# Fitting a helical minibinder to a nonpolar surface with charged borders

The site on this MHD1 domain-containing protein from Chromadorea posed a problem of mixed chemistry. Its helices presented leucine, methionine and aromatic side chains beside charged and polar ones, and a binder had to cover the nonpolar surface without burying unpaired polar groups. All structures and effects on binding described here were computed, and none was tested experimentally.

Target sequence: MTWEGCNVFTSEKVLELASPPRASNVVSECAKACMQSTYQLLFDSCCEQGAPSSESVKFWFDFLDYMMRVIEDDKTVYGPSLNQFPQELNVGHLSAGTLWTLYKMDLKMALEEHATTKKCPTPEYMNLYFKVKGFYFKYVSDLPQYKQSIPEFPAWFIPFVMDWLNENDEHSMDILRNAYNRDKADNFPQTSDHTRFSNSVVDVFTQLNEALKLLKQVGSL

Starting binder sequence: PSKYFDPNETPAERRATDRRFERIDRERDRFNQRTLRRLRREYAGLESPRLRRAADALIDRWGETFAELDADDRRERRRERRRFR

Backbone model:
Amino acid sequence: MTWEGCNVFTSEKVLELASPPRASNVVSECAKACMQSTYQLLFDSCCEQGAPSSESVKFWFDFLDYMMRVIEDDKTVYGPSLNQFPQELNVGHLSAGTLWTLYKMDLKMALEEHATTKKCPTPEYMNLYFKVKGFYFKYVSDLPQYKQSIPEFPAWFIPFVMDWLNENDEHSMDILRNAYNRDKADNFPQTSDHTRFSNSVVDVFTQLNEALKLLKQVGSL
Amino acid sequence: PSKYFDPNETPAERRATDRRFERIDRERDRFNQRTLRRLRREYAGLESPRLRRAADALIDRWGETFAELDADDRRERRRERRRFR
């Protein structure tokens, strides 16, 4: 679907629909149908640039960029026109709600498939998680249908967080051992007049804390 | 020569060296215990039981590895002190 298809709610079309007694319901259903068609065209266009793969989540990452552009353009194109008409219609909310509803269904299925094949590097899932989280809280969390709900998507990422932790566990312990042995070779230098911490040990606990922050960011939504 | 001690140290120098290692031992233990308590408090609120257990296991492993390294160092130091008496 072209960008012009997203403009089905131009000021002329909204004026025509707003005149009948049920105009807001008709405009809302037209907006949903337009966004469903737009989603399909975005999906097909992204597939032409690179189909979804079990070896990467780049498709799903890039798809969110296109969705953000559509939502922002819908706000810009329709916002000024709708200030003149019934307040119950918010095209930006309809865009975000419809696109997110479709995207989350496809993403969930893709992540379930990824969990069985285990071919994609685990850092890609962490990057995707933060992109999805950013999109959700910017465009979705304040929508009436999502405002009081707990998002489901963090749970979809837990298996990948666990895989990432398992892959890095022994490496983290080796870093600790190396830092300690460096301090031992230097006779445990004092870092200040009032502390007995070595810089090496402090650096290692900082790295541990960065790994633990990831757990908090996924587990605390 | 010793990894820890000067074989030609005077009795006063020996006492100063032993006090330095006692301070180091205390500071490393305090650091480990403070750090573990802080991390356990910070991650106690994870809502996923699976992620909570993973955080606790990682924190415990760090603490155990650090404590083992400390214990090994103290044992080696005690052996060398006996040899240079």
């Amino acid at each position: 679907m072209t960008w012009e298809g997203c403009n089905v709610f131009t000021s002329e079309k909204v004026l025509e629909l707003a005149s009948p007694p049920r105009a807001s319901n008709v405009v809302s259903e037209c907006a949903k149908a337009c966004m469903q068609s737009t989603y399909q065209l975005l999906f097909d266009s992204c597939c032409e640039q690179g189909a979804p793969s079990s070896e990467s989540v780049k498709f799903w990452f890039d798809f969110l960029d296109y969705m953000m552009r559509v939502i922002e353009d819908d706000k810009t194109v329709y916002g000024p026109s709708l200030n003149q008409f019934p307040q119950e219609l918010n095209v930006g909310h309809l865009s975000a709600g419809t696109l997110w509803t479709l995207y989350k269904m496809d993403l969930k299925m893709a992540l379930e498939e990824h969990a069985t094949t285990k071919k994609c590097p685990t850092p890609e899932y962490m990057n995707l998680y933060f992109k999805v989280k950013g999109f959700y809280f910017k465009y979705v969390s304040d929508l009436p249908q999502y405002k009081q709900s707990i998002p489901e998507f963090p749970a979809w990422f837990i298996p990948f967080v666990m895989d990432w932790l398992n892959e890095n566990d022994e490496h983290s312990m080796d870093i600790l051992r190396n830092a300690y042995n460096r301090d031992k070779a230097d006779n445990f230098p004092q870092t200040s007049d009032h502390t007995r911490f070595s810089n090496s040990v402090v650096d290692v606990f900082t790295q541990l804390n960065e790994a633990l922050k990831l757990l908090k960011q996924v587990g605390s939504l | 020569p010793s990894k820890y001690f000067d074989p030609n140290e005077t009795p006063a120098e020996r006492r100063a060296t032993d006090r330095r290692f006692e301070r180091i031992d205390r500071e490393r233990d305090r650091f480990n215990q403070r750090t573990l308590r802080r991390l356990r408090r910070e991650y106690a609120g994870l809502e996923s039981p699976r992620l909570r257990r993973a955080a606790d296991a990682l924190i415990d492993r760090w603490g155990e590895t650090f404590a083992e390294l400390d214990a090994d160092d103290r044992r080696e130091r005690r052996r060398e002190r006996r040899r240079f008496r």

The 85-residue binder met the target mainly through two helices and the loop between them. Below, residues numbered up to 85 belong to the binder and higher numbers to the target. Each mutant was built on and compared with the best design so far, called the reference.

## D73T

Binder Asp73, in helix 2, formed a salt bridge with target Lys184 and touched Phe188. With threonine there, the mutant ranked better and became the reference. Thr73 hydrogen-bonded to Tyr180 and Lys184, which may have repaid the lost ion pair at a smaller cost in desolvation.

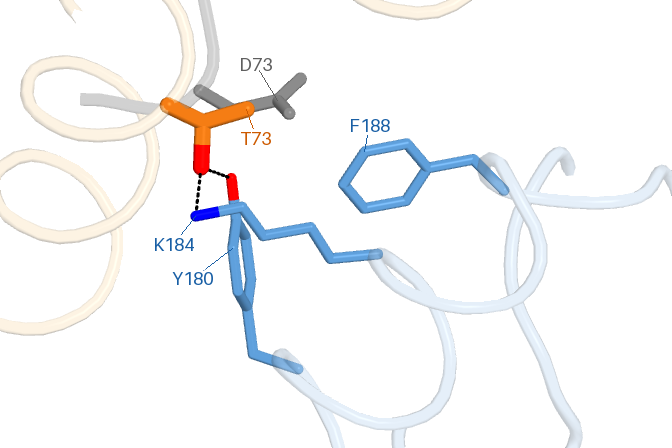
D73T, with the old side chain in gray, the new one in orange, and target Tyr180, Lys184 and Phe188 in blue. Dashes in these pictures mark polar contacts in a single prediction; some don't hold up in repeat predictions, and the text doesn't count them.

## A54M

Ala54, in helix 2, rested against target Met162. Methionine was predicted to diminish binding, so alanine stayed. Met54 also reached Leu165, but a long, flexible side chain may have been costly to accommodate here.

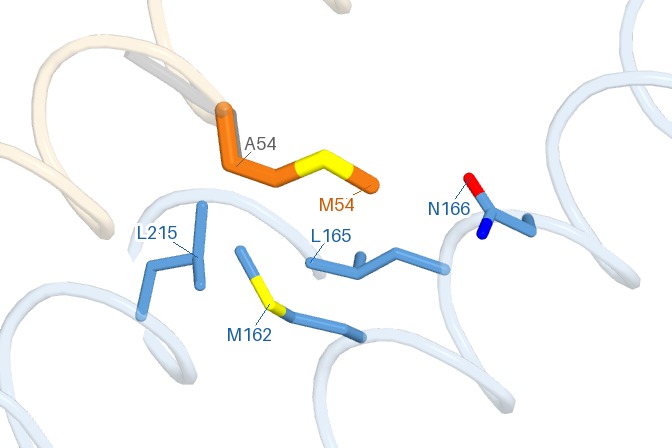
A54M beside target Met162, Leu165, Asn166 and Leu215.

## I24L/F31M/E76Y

In helix 1, Ile24 touched target Phe188, and Phe31 lay against Thr195, Phe197 and Phe205. Glu76, in helix 2, paired with Lys184. The modelled interface deteriorated sharply, and the edits were dropped. Leu24 only grazed Arg196, Met31 kept just Phe197, and Tyr76 found no lasting partner. Lost packing on the aromatic rings and the missing salt bridge could both have contributed.

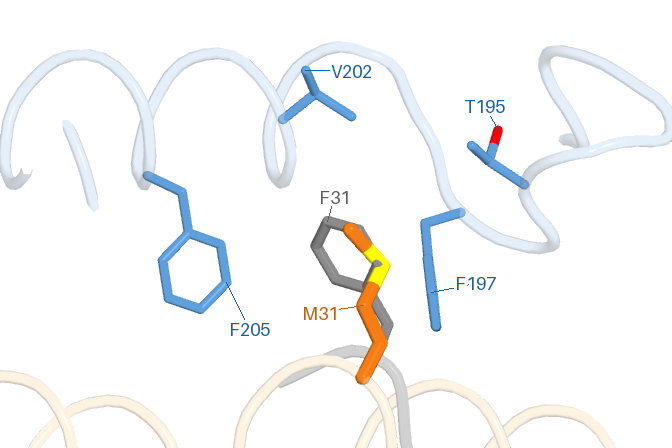
F31M among target Thr195, Phe197, Val202 and Phe205.

## W62Y/F66L/T73P

Along helix 2, Trp62 contacted target Leu176, Val204 and Leu208, Phe66 met Leu176, Tyr180 and Val201, and Thr73 hydrogen-bonded to Tyr180 and Lys184. The combination was predicted to be neutral and was not kept. Tyr62 gained a hydrogen bond to Gln207, Leu66 shifted to Val204 and Phe205, and Pro73 offered packing without hydrogen bonds. Gains and losses may have cancelled.

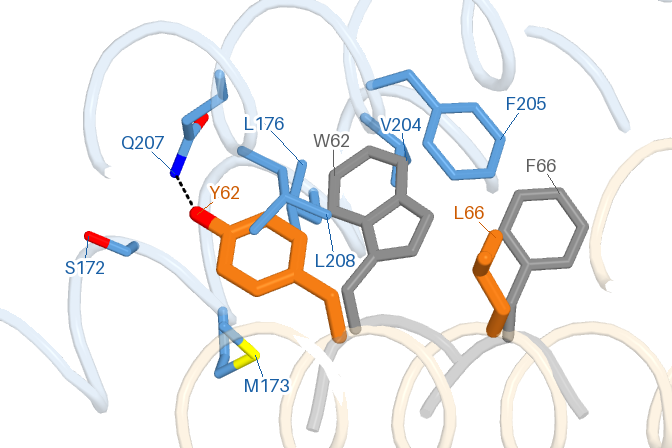
W62Y/F66L with target residues including Met173, Leu176, Val204, Phe205 and Gln207.

## L39H

Leu39, in helix 1, sat against target Leu208, Asn209 and Leu212. The histidine mutant ranked worse and was set aside. His39 hydrogen-bonded to Asn209 but lost Leu208, while binder Tyr43 lost its own bond to Asn209. The edit apparently gave up nonpolar contact merely to exchange hydrogen bonds.

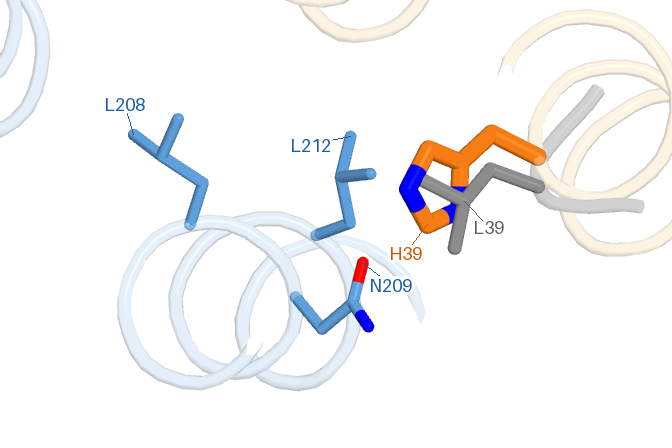
L39H facing target Leu208, Asn209 and Leu212.

## A54N

Asparagine replaced Ala54, whose methyl group met target Met162. Predicted affinity was lower, and the reference stood. Asn54 still touched Met162 but gained no hydrogen bond to the target. Since both polar and nonpolar replacements had fared worse, limited room was a plausible shared cause.

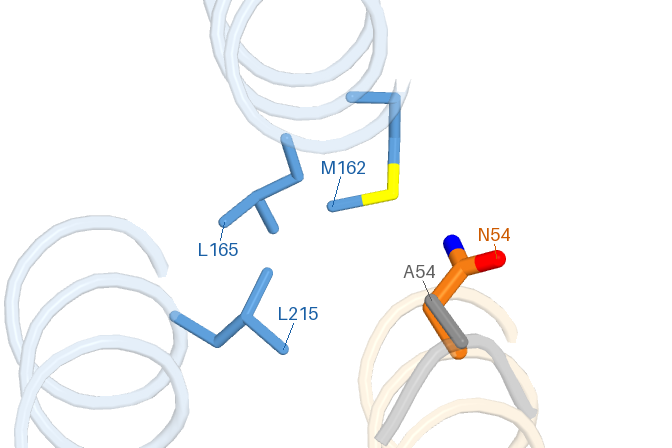
A54N near target Met162, Leu165 and Leu215.

## F66W

Phe66 lay among target Leu176, Tyr180 and Val201. Enlarging the ring left the ranking about unchanged, and the edit was not adopted. Trp66 kept those partners and added Val204, suggesting that the space accepted extra bulk without clearly rewarding it.

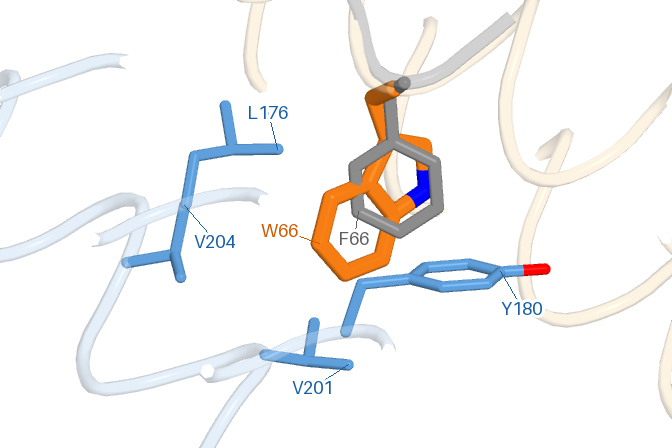
F66W among target Leu176, Tyr180, Val201 and Val204.

## R20S/A54W/T65Y/D70M

Arg20, in helix 1, brushed target Asn187. In helix 2, Ala54 met Met162, Thr65 touched Met173 and Leu176, and Asp70 hydrogen-bonded to Tyr180. This set was predicted to be strongly deleterious and was discarded. The mutant could not be placed reliably on the target, so no contacts explained the result. Three bulkier side chains on one helix may have prevented it from seating.

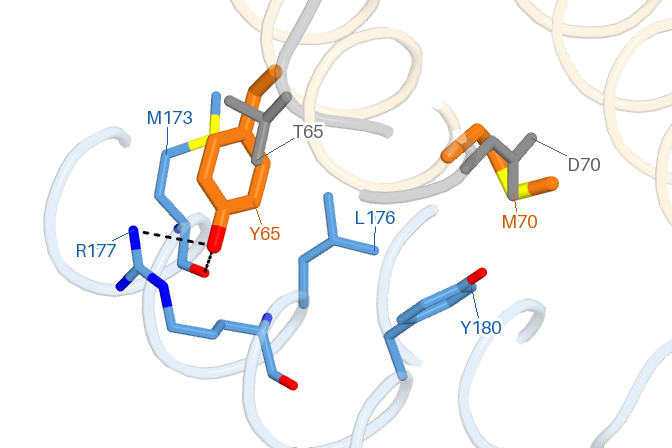
T65Y/D70M with target Met173, Leu176, Arg177 and Tyr180.

## E27R/R28E/L51E

In helix 1, Glu27 formed a salt bridge with target Arg196, and Arg28 lay along Phe188 and Phe197. Leu51, in helix 2, touched Ile158. The mutant ranked far worse and was not retained. Its position on the target was uncertain. A positive charge facing Arg196 and a carboxylate beside Ile158 were plausible liabilities, though neither was tested alone.

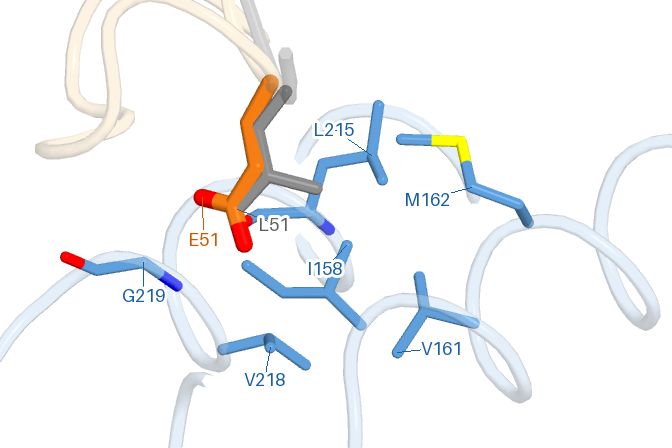
L51E laid onto the earlier design's pose, near target residues including Ile158, Met162 and Val218.

## S48N

Ser48, in the connecting loop, made only glancing contact with target Ile158. Asparagine left predicted affinity essentially the same, so the reference was unchanged. Asn48 also just skimmed Ile158, consistent with a peripheral position.

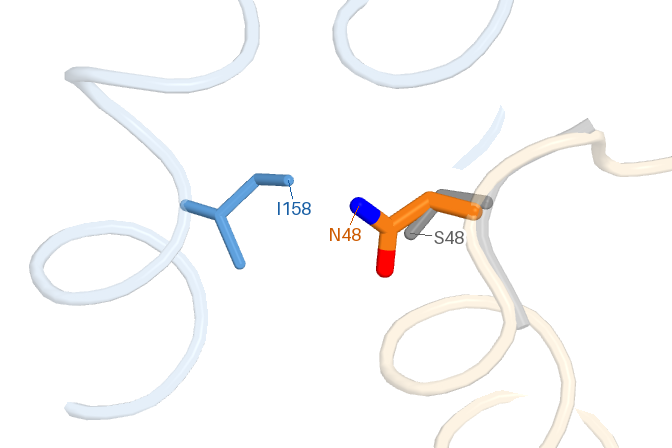
S48N beside target Ile158.

## I24L/Y43V/L51M/E76G

Tyr43, in helix 1, hydrogen-bonded to target Asn209 and lay across Leu212, Lys213 and Lys216. Ile24 touched Phe188, Leu51 touched Ile158, and Glu76 paired with Lys184. Predicted affinity was much lower, and none of the edits was kept. Val43 reached only Leu212, Leu24 made marginal contacts, and Gly76 lost the salt bridge. These losses probably outweighed the wider reach of Met51 to Met162, Leu215 and Val218.

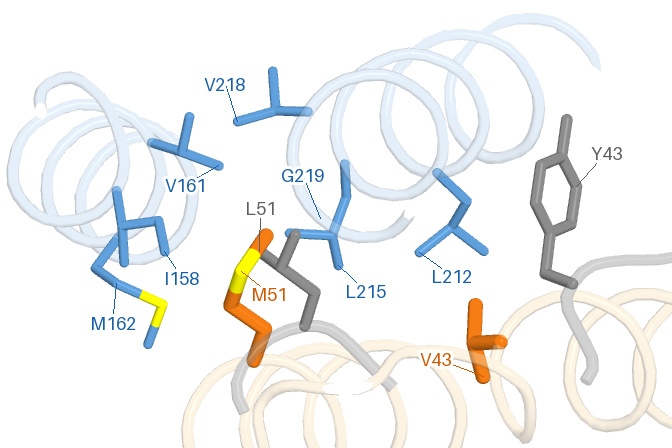
L51M/Y43V with target residues including Ile158, Met162, Leu212, Leu215 and Val218.

## L69A

Leu69, in helix 2, leaned on target Arg177 and Tyr180, and its backbone hydrogen-bonded to Tyr180. This single edit was predicted to diminish binding greatly, so leucine remained. Ala69 lost Arg177, and the hydrogen bonds to Tyr180 from positions 69 and 73 disappeared. A methyl group was probably too small to support this part of the interface.

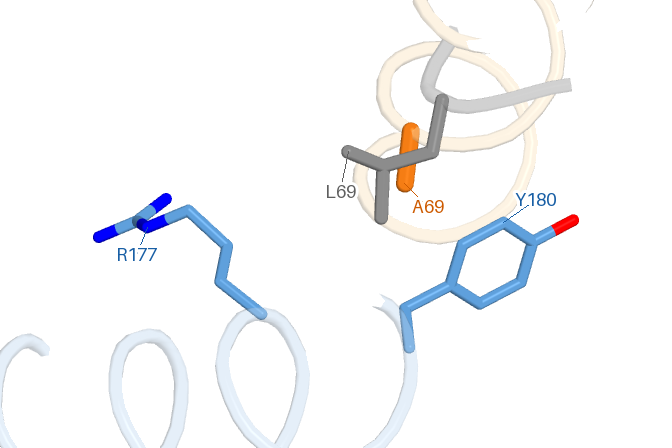
L69A opposite target Arg177 and Tyr180.

## S48N/W62Y/F66W

Ser48 lay at the edge of target Ile158, while Trp62 and Phe66 together covered Leu176, Tyr180, Val201, Val204 and Leu208. The modelled interface improved, and this mutant became the reference. Asn48 settled against Ile158, Tyr62 added Met173 and a hydrogen bond to Gln207, and Trp66 added Ser200 and Val204.

S48N and F66W had each been neutral alone, and W62Y had appeared in a neutral combination. A smaller ring at 62 may have complemented a larger one a helical turn away, but the contribution of W62Y was not isolated.

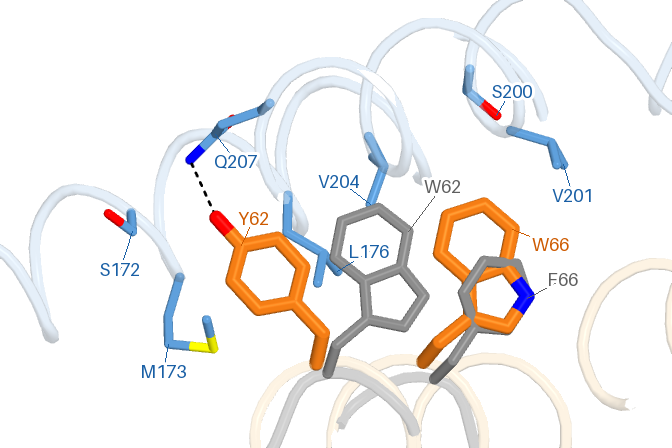
W62Y/F66W with target residues including Met173, Leu176, Ser200, Val204 and Gln207.

## R50F

Arg50, early in helix 2, contacted target Met162. Phenylalanine was predicted to be deleterious and was not carried forward. Its ring touched Ile158 instead. This position may have been too exposed to reward an aromatic group, although the contacts alone did not settle the cause.

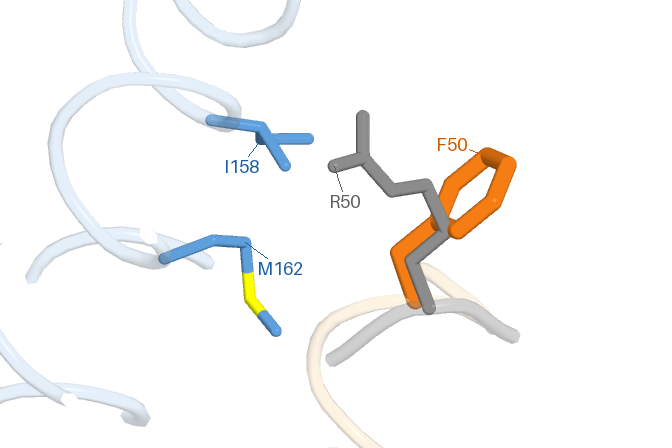
R50F near target Ile158 and Met162.

## R23A/F31M/R50M/D70L

In helix 1, Arg23 sat near the like-charged target Arg196, and Phe31 contacted Phe197, Val201 and Phe205. In helix 2, Arg50 touched Met162, and Asp70 hydrogen-bonded to Tyr180. The mutant ranked far worse, leaving the reference in place.

Ala23 removed the possible repulsion and Met50 added Ile158, but Met31 retained only Phe197 and Leu70 scarcely reached Tyr180. The last two changes seemed the likelier causes, though neither was isolated.

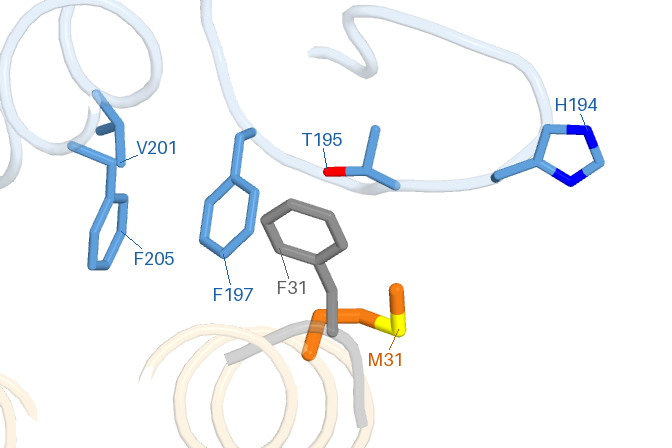
F31M with target His194, Thr195, Phe197, Val201 and Phe205.

## T35Q/L46I/L58M/L69V

Thr35, in helix 1, touched target Phe205, and loop residue Leu46 touched Lys216. In helix 2, Leu58 met Leu208 and Leu212, while Leu69 met Arg177 and Tyr180. Together the edits were predicted to boost binding, and all were kept.

Ile46 added Leu215 and Gly219, Met58 added Leu165 and Ala211, and Gln35 stayed on Phe205. Val69, unlike alanine, preserved contact with both Arg177 and Tyr180. Broader packing, along with new hydrogen bonds from binder Arg20 to Asn187, may have outweighed lost hydrogen bonds, including those from Tyr62 to Gln207 and Thr73 to Tyr180. No single edit could be credited.

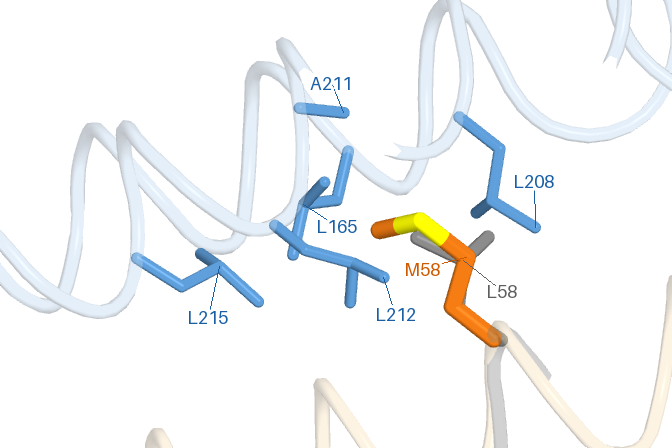
L58M among target Leu165, Leu208, Ala211, Leu212 and Leu215.

## T35Q/L46I/S48N/L58M/W62Y/F66W/L69V/D73T

The best design overall carried these eight edits. It ranked far better than the starting binder, and its interface was predicted with confidence.

Final binder sequence: PSKYFDPNETPAERRATDRRFERIDRERDRFNQRQLRRLRREYAGIENPRLRRAADAMIDRYGETWAEVDADTRRERRRERRRFR

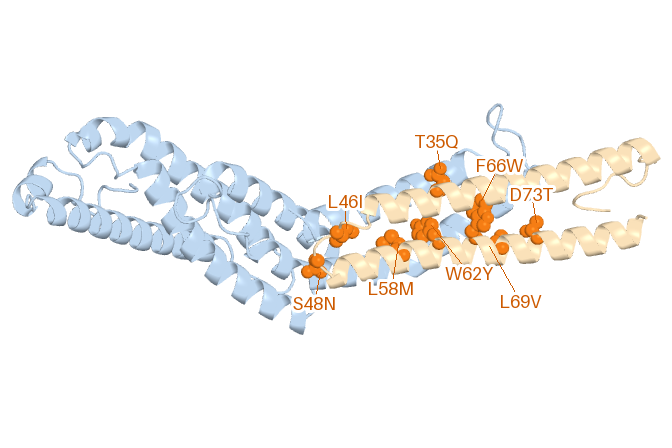
The final complex, with the target in pale blue, the binder in pale orange, and side chains that differ from the start as orange spheres.

## What the predictions favored

The predictions favored a largely nonpolar face on binder helix 2. Leu51 covered target Ile158, Met58 spanned Leu165 and Leu212, and the aromatic pair Tyr62 and Trp66 lay around Leu176. Position 54 did best as a small alanine, whereas position 69 appeared to need a branched side chain, leucine or valine, that reached both Arg177 and Tyr180.

On helix 1 and the loop, the better designs kept Ile24 and Phe31 for the target's phenylalanines, Leu39 and Tyr43 over Leu212, and an aliphatic residue at 46. Polar groups suited the borders, with Glu27 facing target Arg196, Asp70 bonding to Tyr180, and Thr73 and Glu76 beside Lys184. Single edits supported the preferences at 39, 54, 69 and 73, while the rest were inferred from grouped edits.

The models argued against enlarging position 54, trimming 69 to alanine, or placing histidine at 39 or phenylalanine at 50. They also disfavored combinations that removed the rings at 31 or 43, reversed the charges at 27 and 28, or made position 70 nonpolar. An added contact or hydrogen bond did not by itself ensure higher predicted affinity, especially when it came at the expense of existing packing.